# Designing a minibinder against a bacterial YolD-like family protein

Target sequence: MSDAIKGVRAKIRWKPTSAMHHLQKRKSRGHLPPDATLEDYEKIILKVLSDKSAQVYRYWYNRVPYVTVIAVVQNKQWLVMFNYDGIMESCFVLERPQQYLAKPGFEWIGFLREVDNEL

Starting binder sequence: SEELSPEERALRIEMFRQLAEFFLSTIKRKIKKGDGSASEVARRFFSYAEAFARSSDDPQEAREIAAATKEFQLRVAAALASSSSSSSSSSDDQ

Structure prediction before any mutation:
Amino acid sequence: MSDAIKGVRAKIRWKPTSAMHHLQKRKSRGHLPPDATLEDYEKIILKVLSDKSAQVYRYWYNRVPYVTVIAVVQNKQWLVMFNYDGIMESCFVLERPQQYLAKPGFEWIGFLREVDNEL
Amino acid sequence: SEELSPEERALRIEMFRQLAEFFLSTIKRKIKKGDGSASEVARRFFSYAEAFARSSDDPQEAREIAAATKEFQLRVAAALASSSSSSSSSSDDQ
Repeated sequence: MSDAIKGVRAKIRWKPTSAMHHLQKRKSRGHLPPDATLEDYEKIILKVLSDKSAQVYRYWYNRVPYVTVIAVVQNKQWLVMFNYDGIMESCFVLERPQQYLAKPGFEWIGFLREVDNEL
Repeated sequence: SEELSPEERALRIEMFRQLAEFFLSTIKRKIKKGDGSASEVARRFFSYAEAFARSSDDPQEAREIAAATKEFQLRVAAALASSSSSSSSSSDDQ
């Protein structure tokens, strides 16, 4: 887990065409302004992954584990999700955090500071 | 500035309350299944709550964290007391 987080911080990597799809979705949802760039979007990802008090979960979907990190950025709760190879899955605003985290498959790991200090 | 706005600080406190609800939900599920690890999950939350409160630089935030932690403690104690009553009736090793 720690290696995947460090990997995304060093270089944000997306599946083919995924970055622009997610950016457009954030703009259409009003999570980002209409003129937001991919750079603006990726700055939010890095801010989430740099918040020592960010909440870290493991999310299991179809028996595949994902790293999930949640933090407050710009007056919103942002969620960042990526696989254990450090490839982005999604990043979006949690509008209903309790409902979202109530889904099966979420496992609490710790605060980001603690996960970073592993090993 | 690195200072949190009042709205951002309120959201951080709300995130901590969400974490408490996540842990409580996990504990209640373990109790319902007869899983003996519910108390260990509660101890883990108290450890994280203490660490989070200690890292806070705002007395108001620290008080809100303490209040949420106390509420969690009371709700866990109630859930364990109810379960202990039910689980005790099935224990033959007493």

All structures and binding effects here were predicted from computer-generated models, and none was measured.

## Step 1: L11A+F23W

L11A+F23W sharply lowered the binder's predicted affinity. In the binder's first helix, L11 had rested against target V72, N75 and K76, and F23 against target W108. The variant could not be placed reliably. Alanine may have left a gap, or tryptophan may have crowded its neighbour, so the starting design stayed.

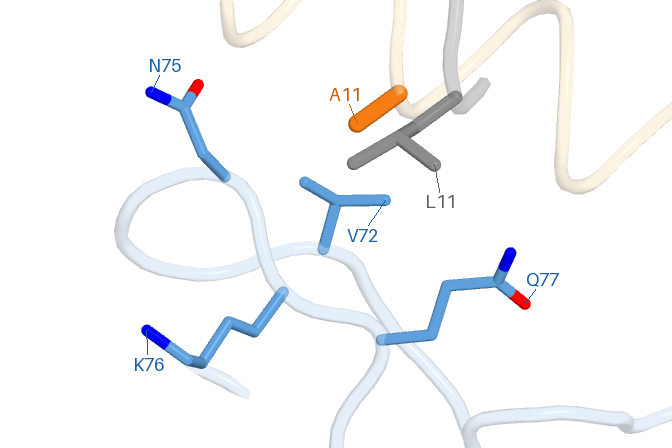
L11A beside target V72, N75, K76 and Q77, with the old side chain gray, the new one orange and target residues blue. The close-ups each come from a single predicted structure, whose polar contacts are dashed; the description keeps to bonds found in a majority of the models.

## Step 2: E8S+F16S

Under E8S+F16S, predicted binding was worse. Binder E8, early in the first helix, had touched target V72 and N75 and hydrogen-bonded to the backbone of the Q74–N75 loop. Serine kept only a bond to N75 through its own backbone, suggesting that reach mattered. Binder position 16 grazed target Q55 with either residue.

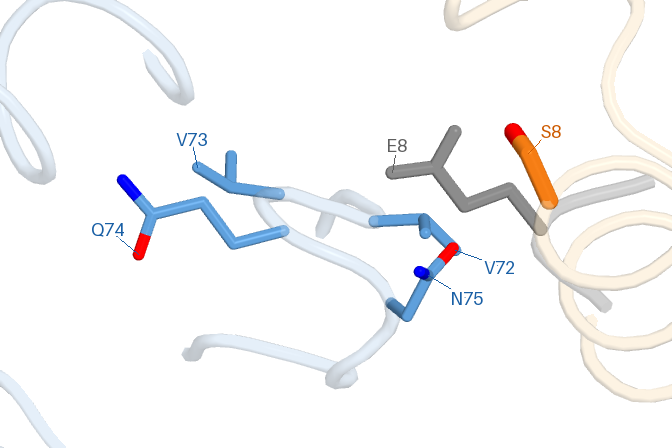
E8S with target V72, V73, Q74 and N75.

## Step 3: S5Y+L19Y

S5Y+L19Y rendered the binder much less potent in the prediction. Binder S5, in the opening loop, had hydrogen-bonded to target N75, while binder L19 lay against target W108 and F111. No dependable arrangement emerged. Leucine suits such an aromatic surface, and a bulkier tyrosine may not have fitted, though either substitution could have been responsible.

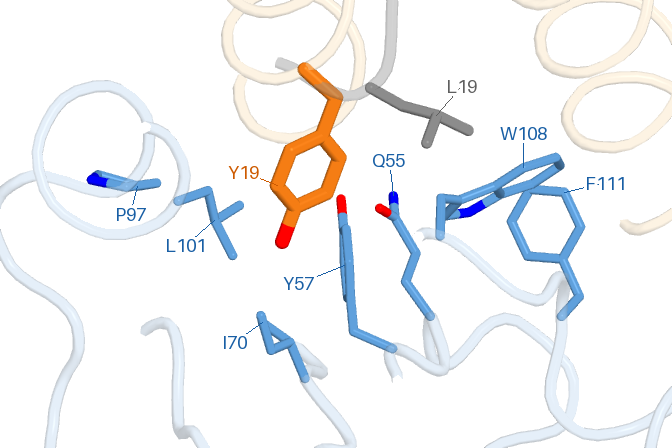
L19Y among target Q55, Y57, I70, P97, L101, W108 and F111.

## Step 4: M15Q+S55F

The model said M15Q+S55F greatly weakened the interface. Binder M15 had nestled among target Q55, I70, A71, V72 and Q77, with a backbone hydrogen bond to Q55. Binder S55, in the second helix, had only skimmed target R113. The variant's position was uncertain, but a polar amide seemed a poor replacement for methionine on that partly hydrophobic patch.

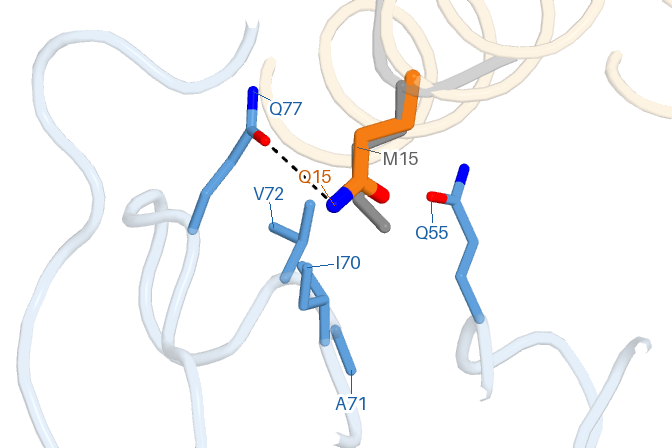
M15Q with target Q55, I70, A71, V72 and Q77.

## Step 5: F16L+F22H

Carrying F16L+F22H, the binder was predicted to be far weaker than the best design so far. Binder F22 had lain against target Y57, F106, E107 and W108, whereas binder F16 hardly reached target Q55. With no trustworthy complex to inspect, the loss could not be assigned to either substitution.

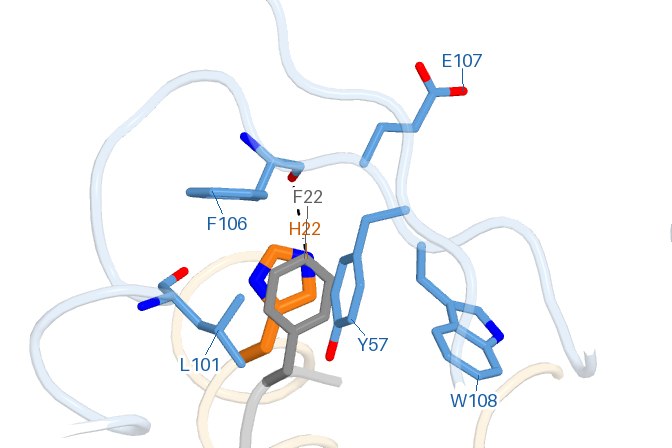
F22H with target Y57, L101, F106, E107 and W108.

## Step 6: E7K+L11Y

Computed binding placed E7K+L11Y well below the best design so far. The pair reversed a charge at binder position 7, which had only brushed target N75, and enlarged the leucine beside target V72, N75 and K76. The model found no convincing fit. Together with step 1, this hinted that binder position 11 preferred a medium-sized hydrophobic residue.

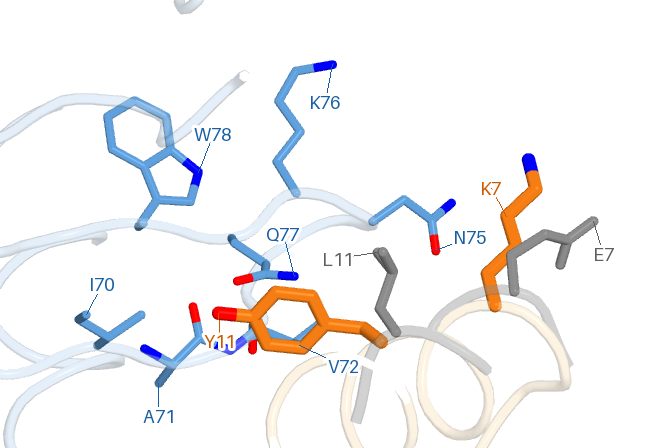
L11Y and E7K, with the variant laid onto the earlier design's pose, near target I70, A71, V72, N75, K76, Q77 and W78.

## Step 7: R12A+E21Q

With R12A+E21Q, predicted affinity fell steeply. Both positions lay in the binder's first helix, where R12 had lightly touched target S53 and V72, and E21 target Q98. The variant had no reliable placement, and the loss of such faint contacts did not explain the size of the drop.

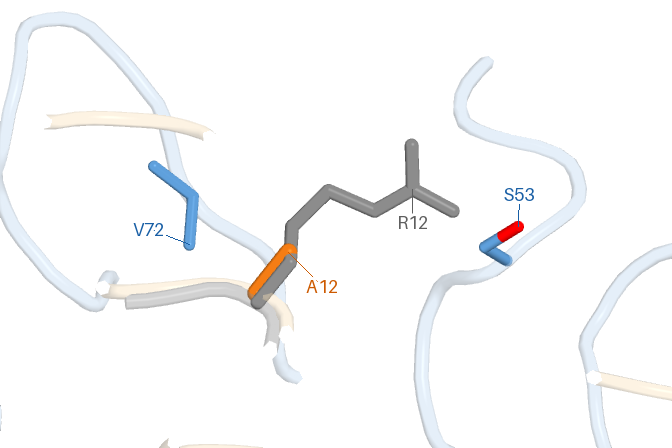
R12A near target S53 and V72.

## Step 8: M15R+F52I

Under M15R+F52I, modelled binding was far worse, and no credible complex formed. Arginine brought a charge to the binder position facing target I70, A71 and V72, where burying it would probably be costly. Isoleucine also removed a ring from the binder's second helix that had rested on target S53 and F111.

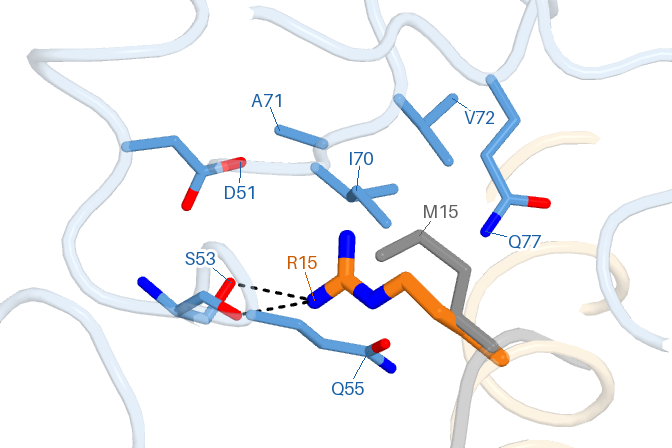
M15R with target D51, S53, Q55, I70, A71, V72 and Q77.

## Step 9: A49S+F52Y

A49S+F52Y made the binder more potent in the prediction. In its second helix, Y52 kept the contact with target F111 but lost the one with S53, and position 49 made no lasting contact before or after. Binder S55 gained a hydrogen bond to target R113, so the helix may have settled more favorably with its aromatic ring preserved. Both substitutions were carried forward.

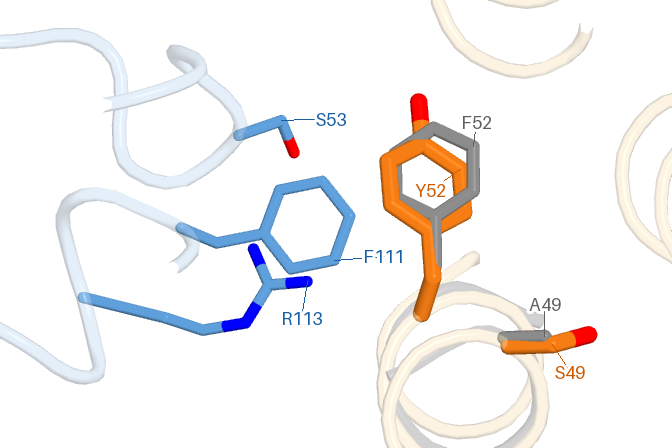
F52Y and A49S with target S53, F111 and R113.

## Step 10: Q18D+A51G

According to the model, Q18D+A51G badly weakened the interface. Binder Q18 had leaned on target P97, and binder A51 had just grazed target E114. The variant could not be positioned with confidence. Aspartate is short, charged and less helix-friendly than glutamine, which plausibly made it a poor neighbour for the proline ring.

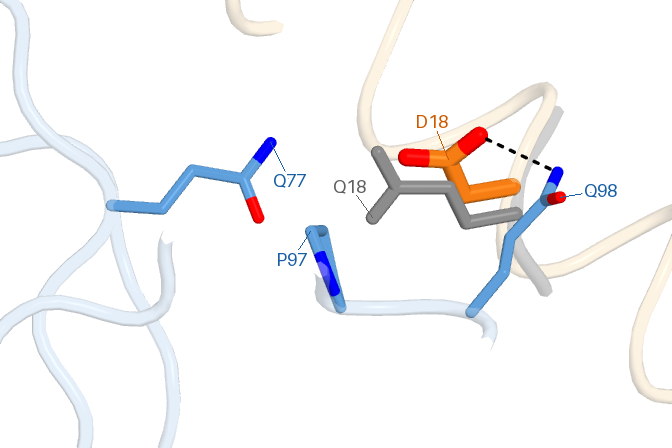
Q18D with target Q77, P97 and Q98.

## Step 11: S5D+E8D

With S5D+E8D, the binder was expected to be much weaker than the best design so far. Binder position 5 only skimmed target N75 either way. Binder D8 still touched target V72 and bonded to the N75 backbone, but lost glutamate's bond to Q74 and its packing against N75. As in step 2, a shorter side chain apparently held this loop less well.

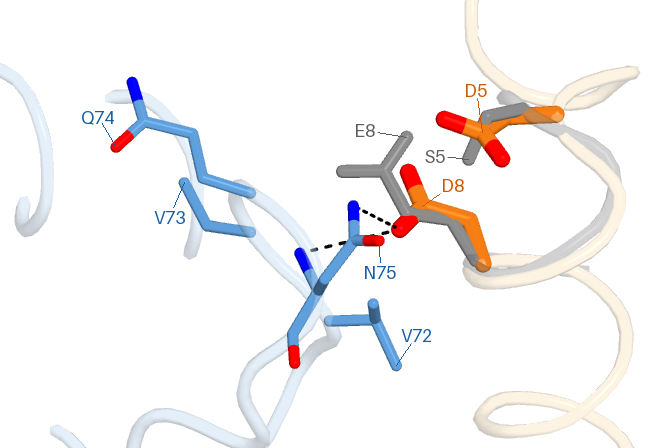
E8D and S5D with target V72, V73, Q74 and N75.

## Step 12: Y48L+A51G

The prediction put Y48L+A51G above the best design so far. In the binder's second helix, Y48 had touched target W108 and E114, whereas L48 sat against W108 and F111. Binder G51 gave up a marginal contact with target E114, and binder L19 now reached target Q55. A compact leucine may have fitted the two rings better, although its effect was not isolated.

Both substitutions were kept. Since A51G appeared here too, Q18D became the likelier cause of the loss in step 10.

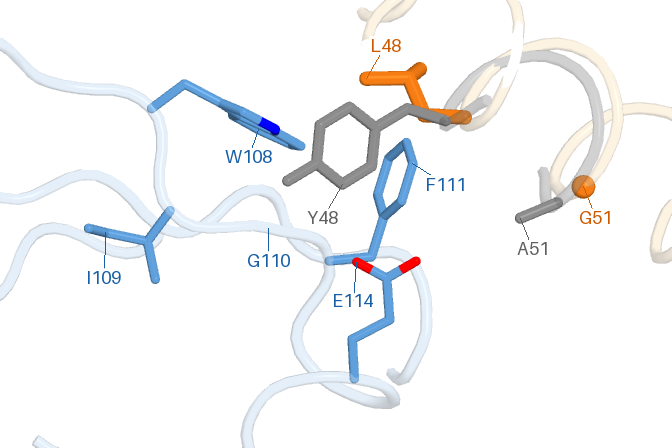
Y48L and A51G with target W108, I109, G110, F111 and E114.

## Step 13: M15S+F22H

M15S+F22H cut predicted affinity heavily and left the binder without a dependable placement. Histidine replaced the binder phenylalanine beside target Y57, F106, E107 and W108, while serine was probably too small and polar to cover target I70, A71 and V72. Like glutamine and arginine, it lacked the nonpolar tip of binder M15.

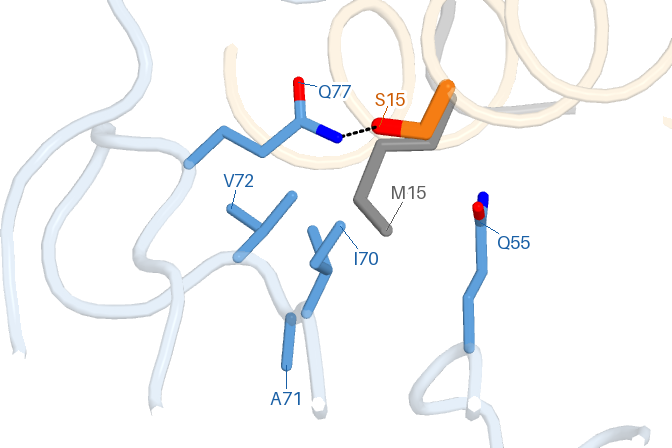
M15S with target Q55, I70, A71, V72 and Q77.

## Step 14: F16V+Q18D

Under F16V+Q18D, computed binding was much worse, with no well-defined complex. Binder Q18 had been hydrogen-bonding to target Q77 as well as touching P97, while binder F16 only brushed target Q55. The result echoed step 10, but valine also favors helices poorly, so both substitutions might have unsettled the first helix.

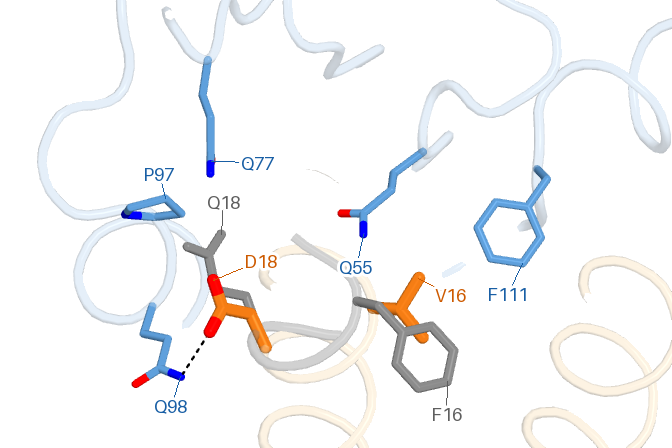
Q18D and F16V with target Q55, Q77, P97, Q98 and F111.

## Step 15: E14Q+F16V

E14Q+F16V left the binder far less potent in the model. Binder E14 and F16 lost their faint contacts with target Q77 and Q55, respectively. More tellingly, binder R12 lost a hydrogen bond to target S53, and binder L19 came away from target F111. These peripheral positions may have helped to seat the whole helix.

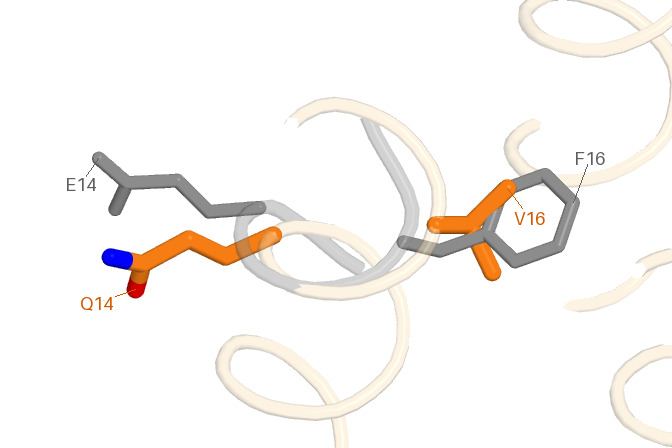
E14Q and F16V, with the old binder laid onto the new pose and no target residue close enough to draw.

## Step 16: L19A+D57P

The model indicated that L19A+D57P weakened the interface considerably. Binder L19 had spanned target Q55, W108 and F111, but alanine reached only W108. Binder loop position 57 made no lasting contact in either form.

Binder R12 gained a salt bridge to target D51, and binder F16 and F45 met target F111 and W108, respectively. These additions apparently could not replace leucine's central packing, though the proline may also have hurt.

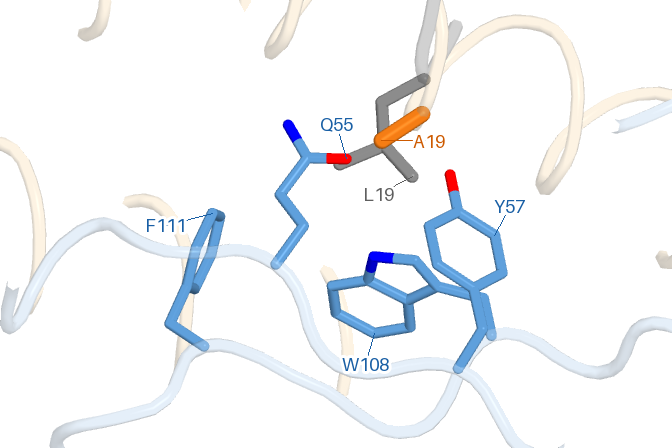
L19A with target Q55, Y57, W108 and F111.

## Step 17: F22H+F23Q

Carrying F22H+F23Q, the binder was predicted to be stronger than the best design so far. Binder H22 stayed on target Y57, left F106, E107 and W108, and instead touched L101 and hydrogen-bonded to its backbone, something phenylalanine's ring cannot do. Binder Q23 still met target W108. Binder F16, Q18 and L19 gained contacts with target F111, Q98 and Y57, respectively, suggesting a better-seated helix.

Both substitutions were carried forward. F22H had fared poorly in steps 5 and 13, so either its partners there did the damage or it needed this new setting.

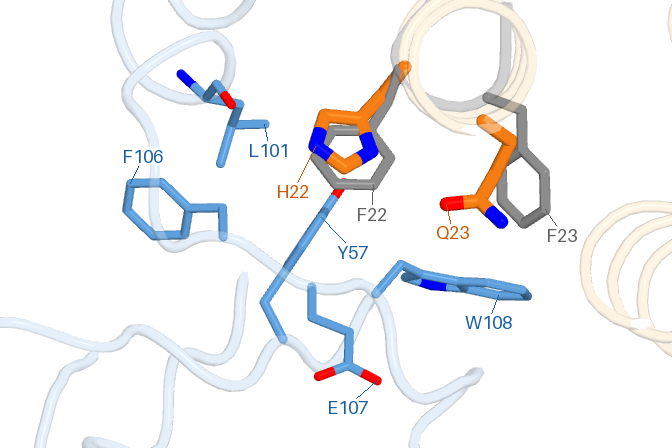
F22H and F23Q with target Y57, L101, F106, E107 and W108.

## Step 18: Q23I+S49Q

Predicted binding ranked Q23I+S49Q far below the best design so far. Binder I23 still touched target W108, and binder position 49 only skimmed target F111 either way. Elsewhere, binder E8 and S55 lost hydrogen bonds to the target's N75 backbone and R113, while binder R12 gained a salt bridge to target D51 and binder Q18 a bond to target Q77. The binder may have shifted, since the local contacts did not explain the drop.

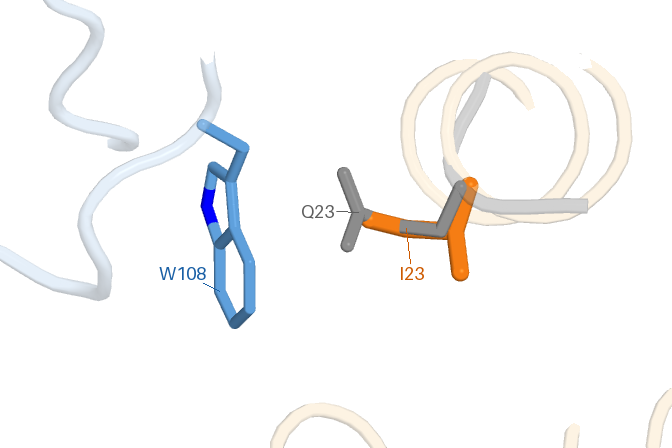
Q23I beside target W108.

## Step 19: R12E+Q18A

With R12E+Q18A, predicted affinity fell. Binder E12 still touched target V72, but lost arginine's hydrogen bond to S53 and put a negative charge near target D51, a likely source of repulsion. Binder A18 kept the contacts with target P97 and Q98. Despite some new contacts along the helix, binder M15 slipped off target A71 and V72, and binder H22 lost its packing against target L101. The pair was dropped.

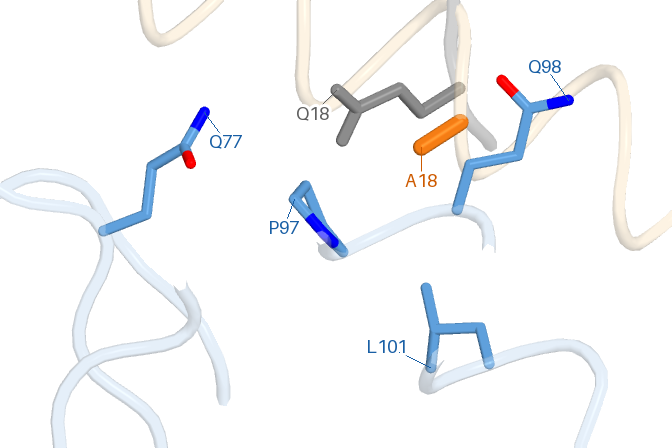
Q18A with target Q77, P97, Q98 and L101.

## The resulting design

The best design overall came from step 17 and carried F22H+F23Q+Y48L+A49S+A51G+F52Y. Its predicted binding was far better than that of the starting design, and its interface was modelled with confidence.

Final binder sequence: SEELSPEERALRIEMFRQLAEHQLSTIKRKIKKGDGSASEVARRFFSLSEGYARSSDDPQEAREIAAATKEFQLRVAAALASSSSSSSSSSDDQ

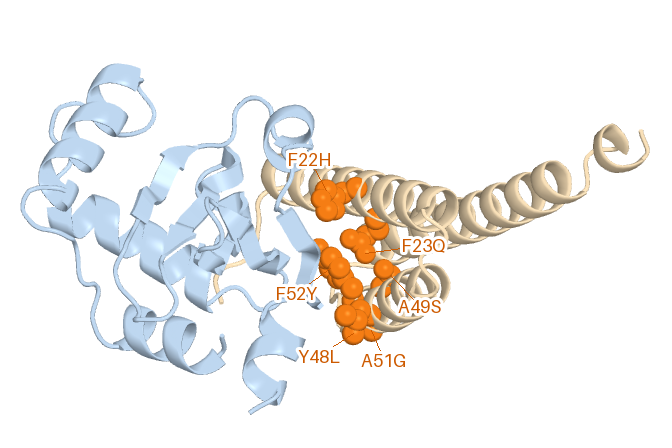
The whole final complex, with the target pale blue, the binder pale orange and side chains that differ from the start as orange spheres.

## What this target wants from a binder

The predictions favored a hydrophobic core, although every substitution came in a pair, so individual preferences remain inferences. Binder L11 and M15 covered the target surface around V72, binder L19 and L48 met target W108 and F111, and binder F45 and Y52 added rings against W108 and F111, respectively. Flexible, medium-sized nonpolar side chains suited positions 11, 15, 19 and 48, and an aromatic one suited 52. Binder F16 also reached target F111, and every variant that replaced it fared worse.

Around that core, the models favored polar groups with the right reach. Binder E8 bonded to the target's Q74–N75 backbone, R12 to target S53, H22 to the target's L101 backbone and S55 to target R113. Binder Q18 lay against target P97 and Q98, and Q23 against target W108. Binder R44 added a bond to the target's I109 backbone and a salt bridge to target E118, though it was never varied.

The predictions argued against shortening binder E8, swapping L11 or L19 for alanine or tyrosine, making position 15 polar or charged, putting aspartate at 18, and placing a negative charge at 12, next to target D51.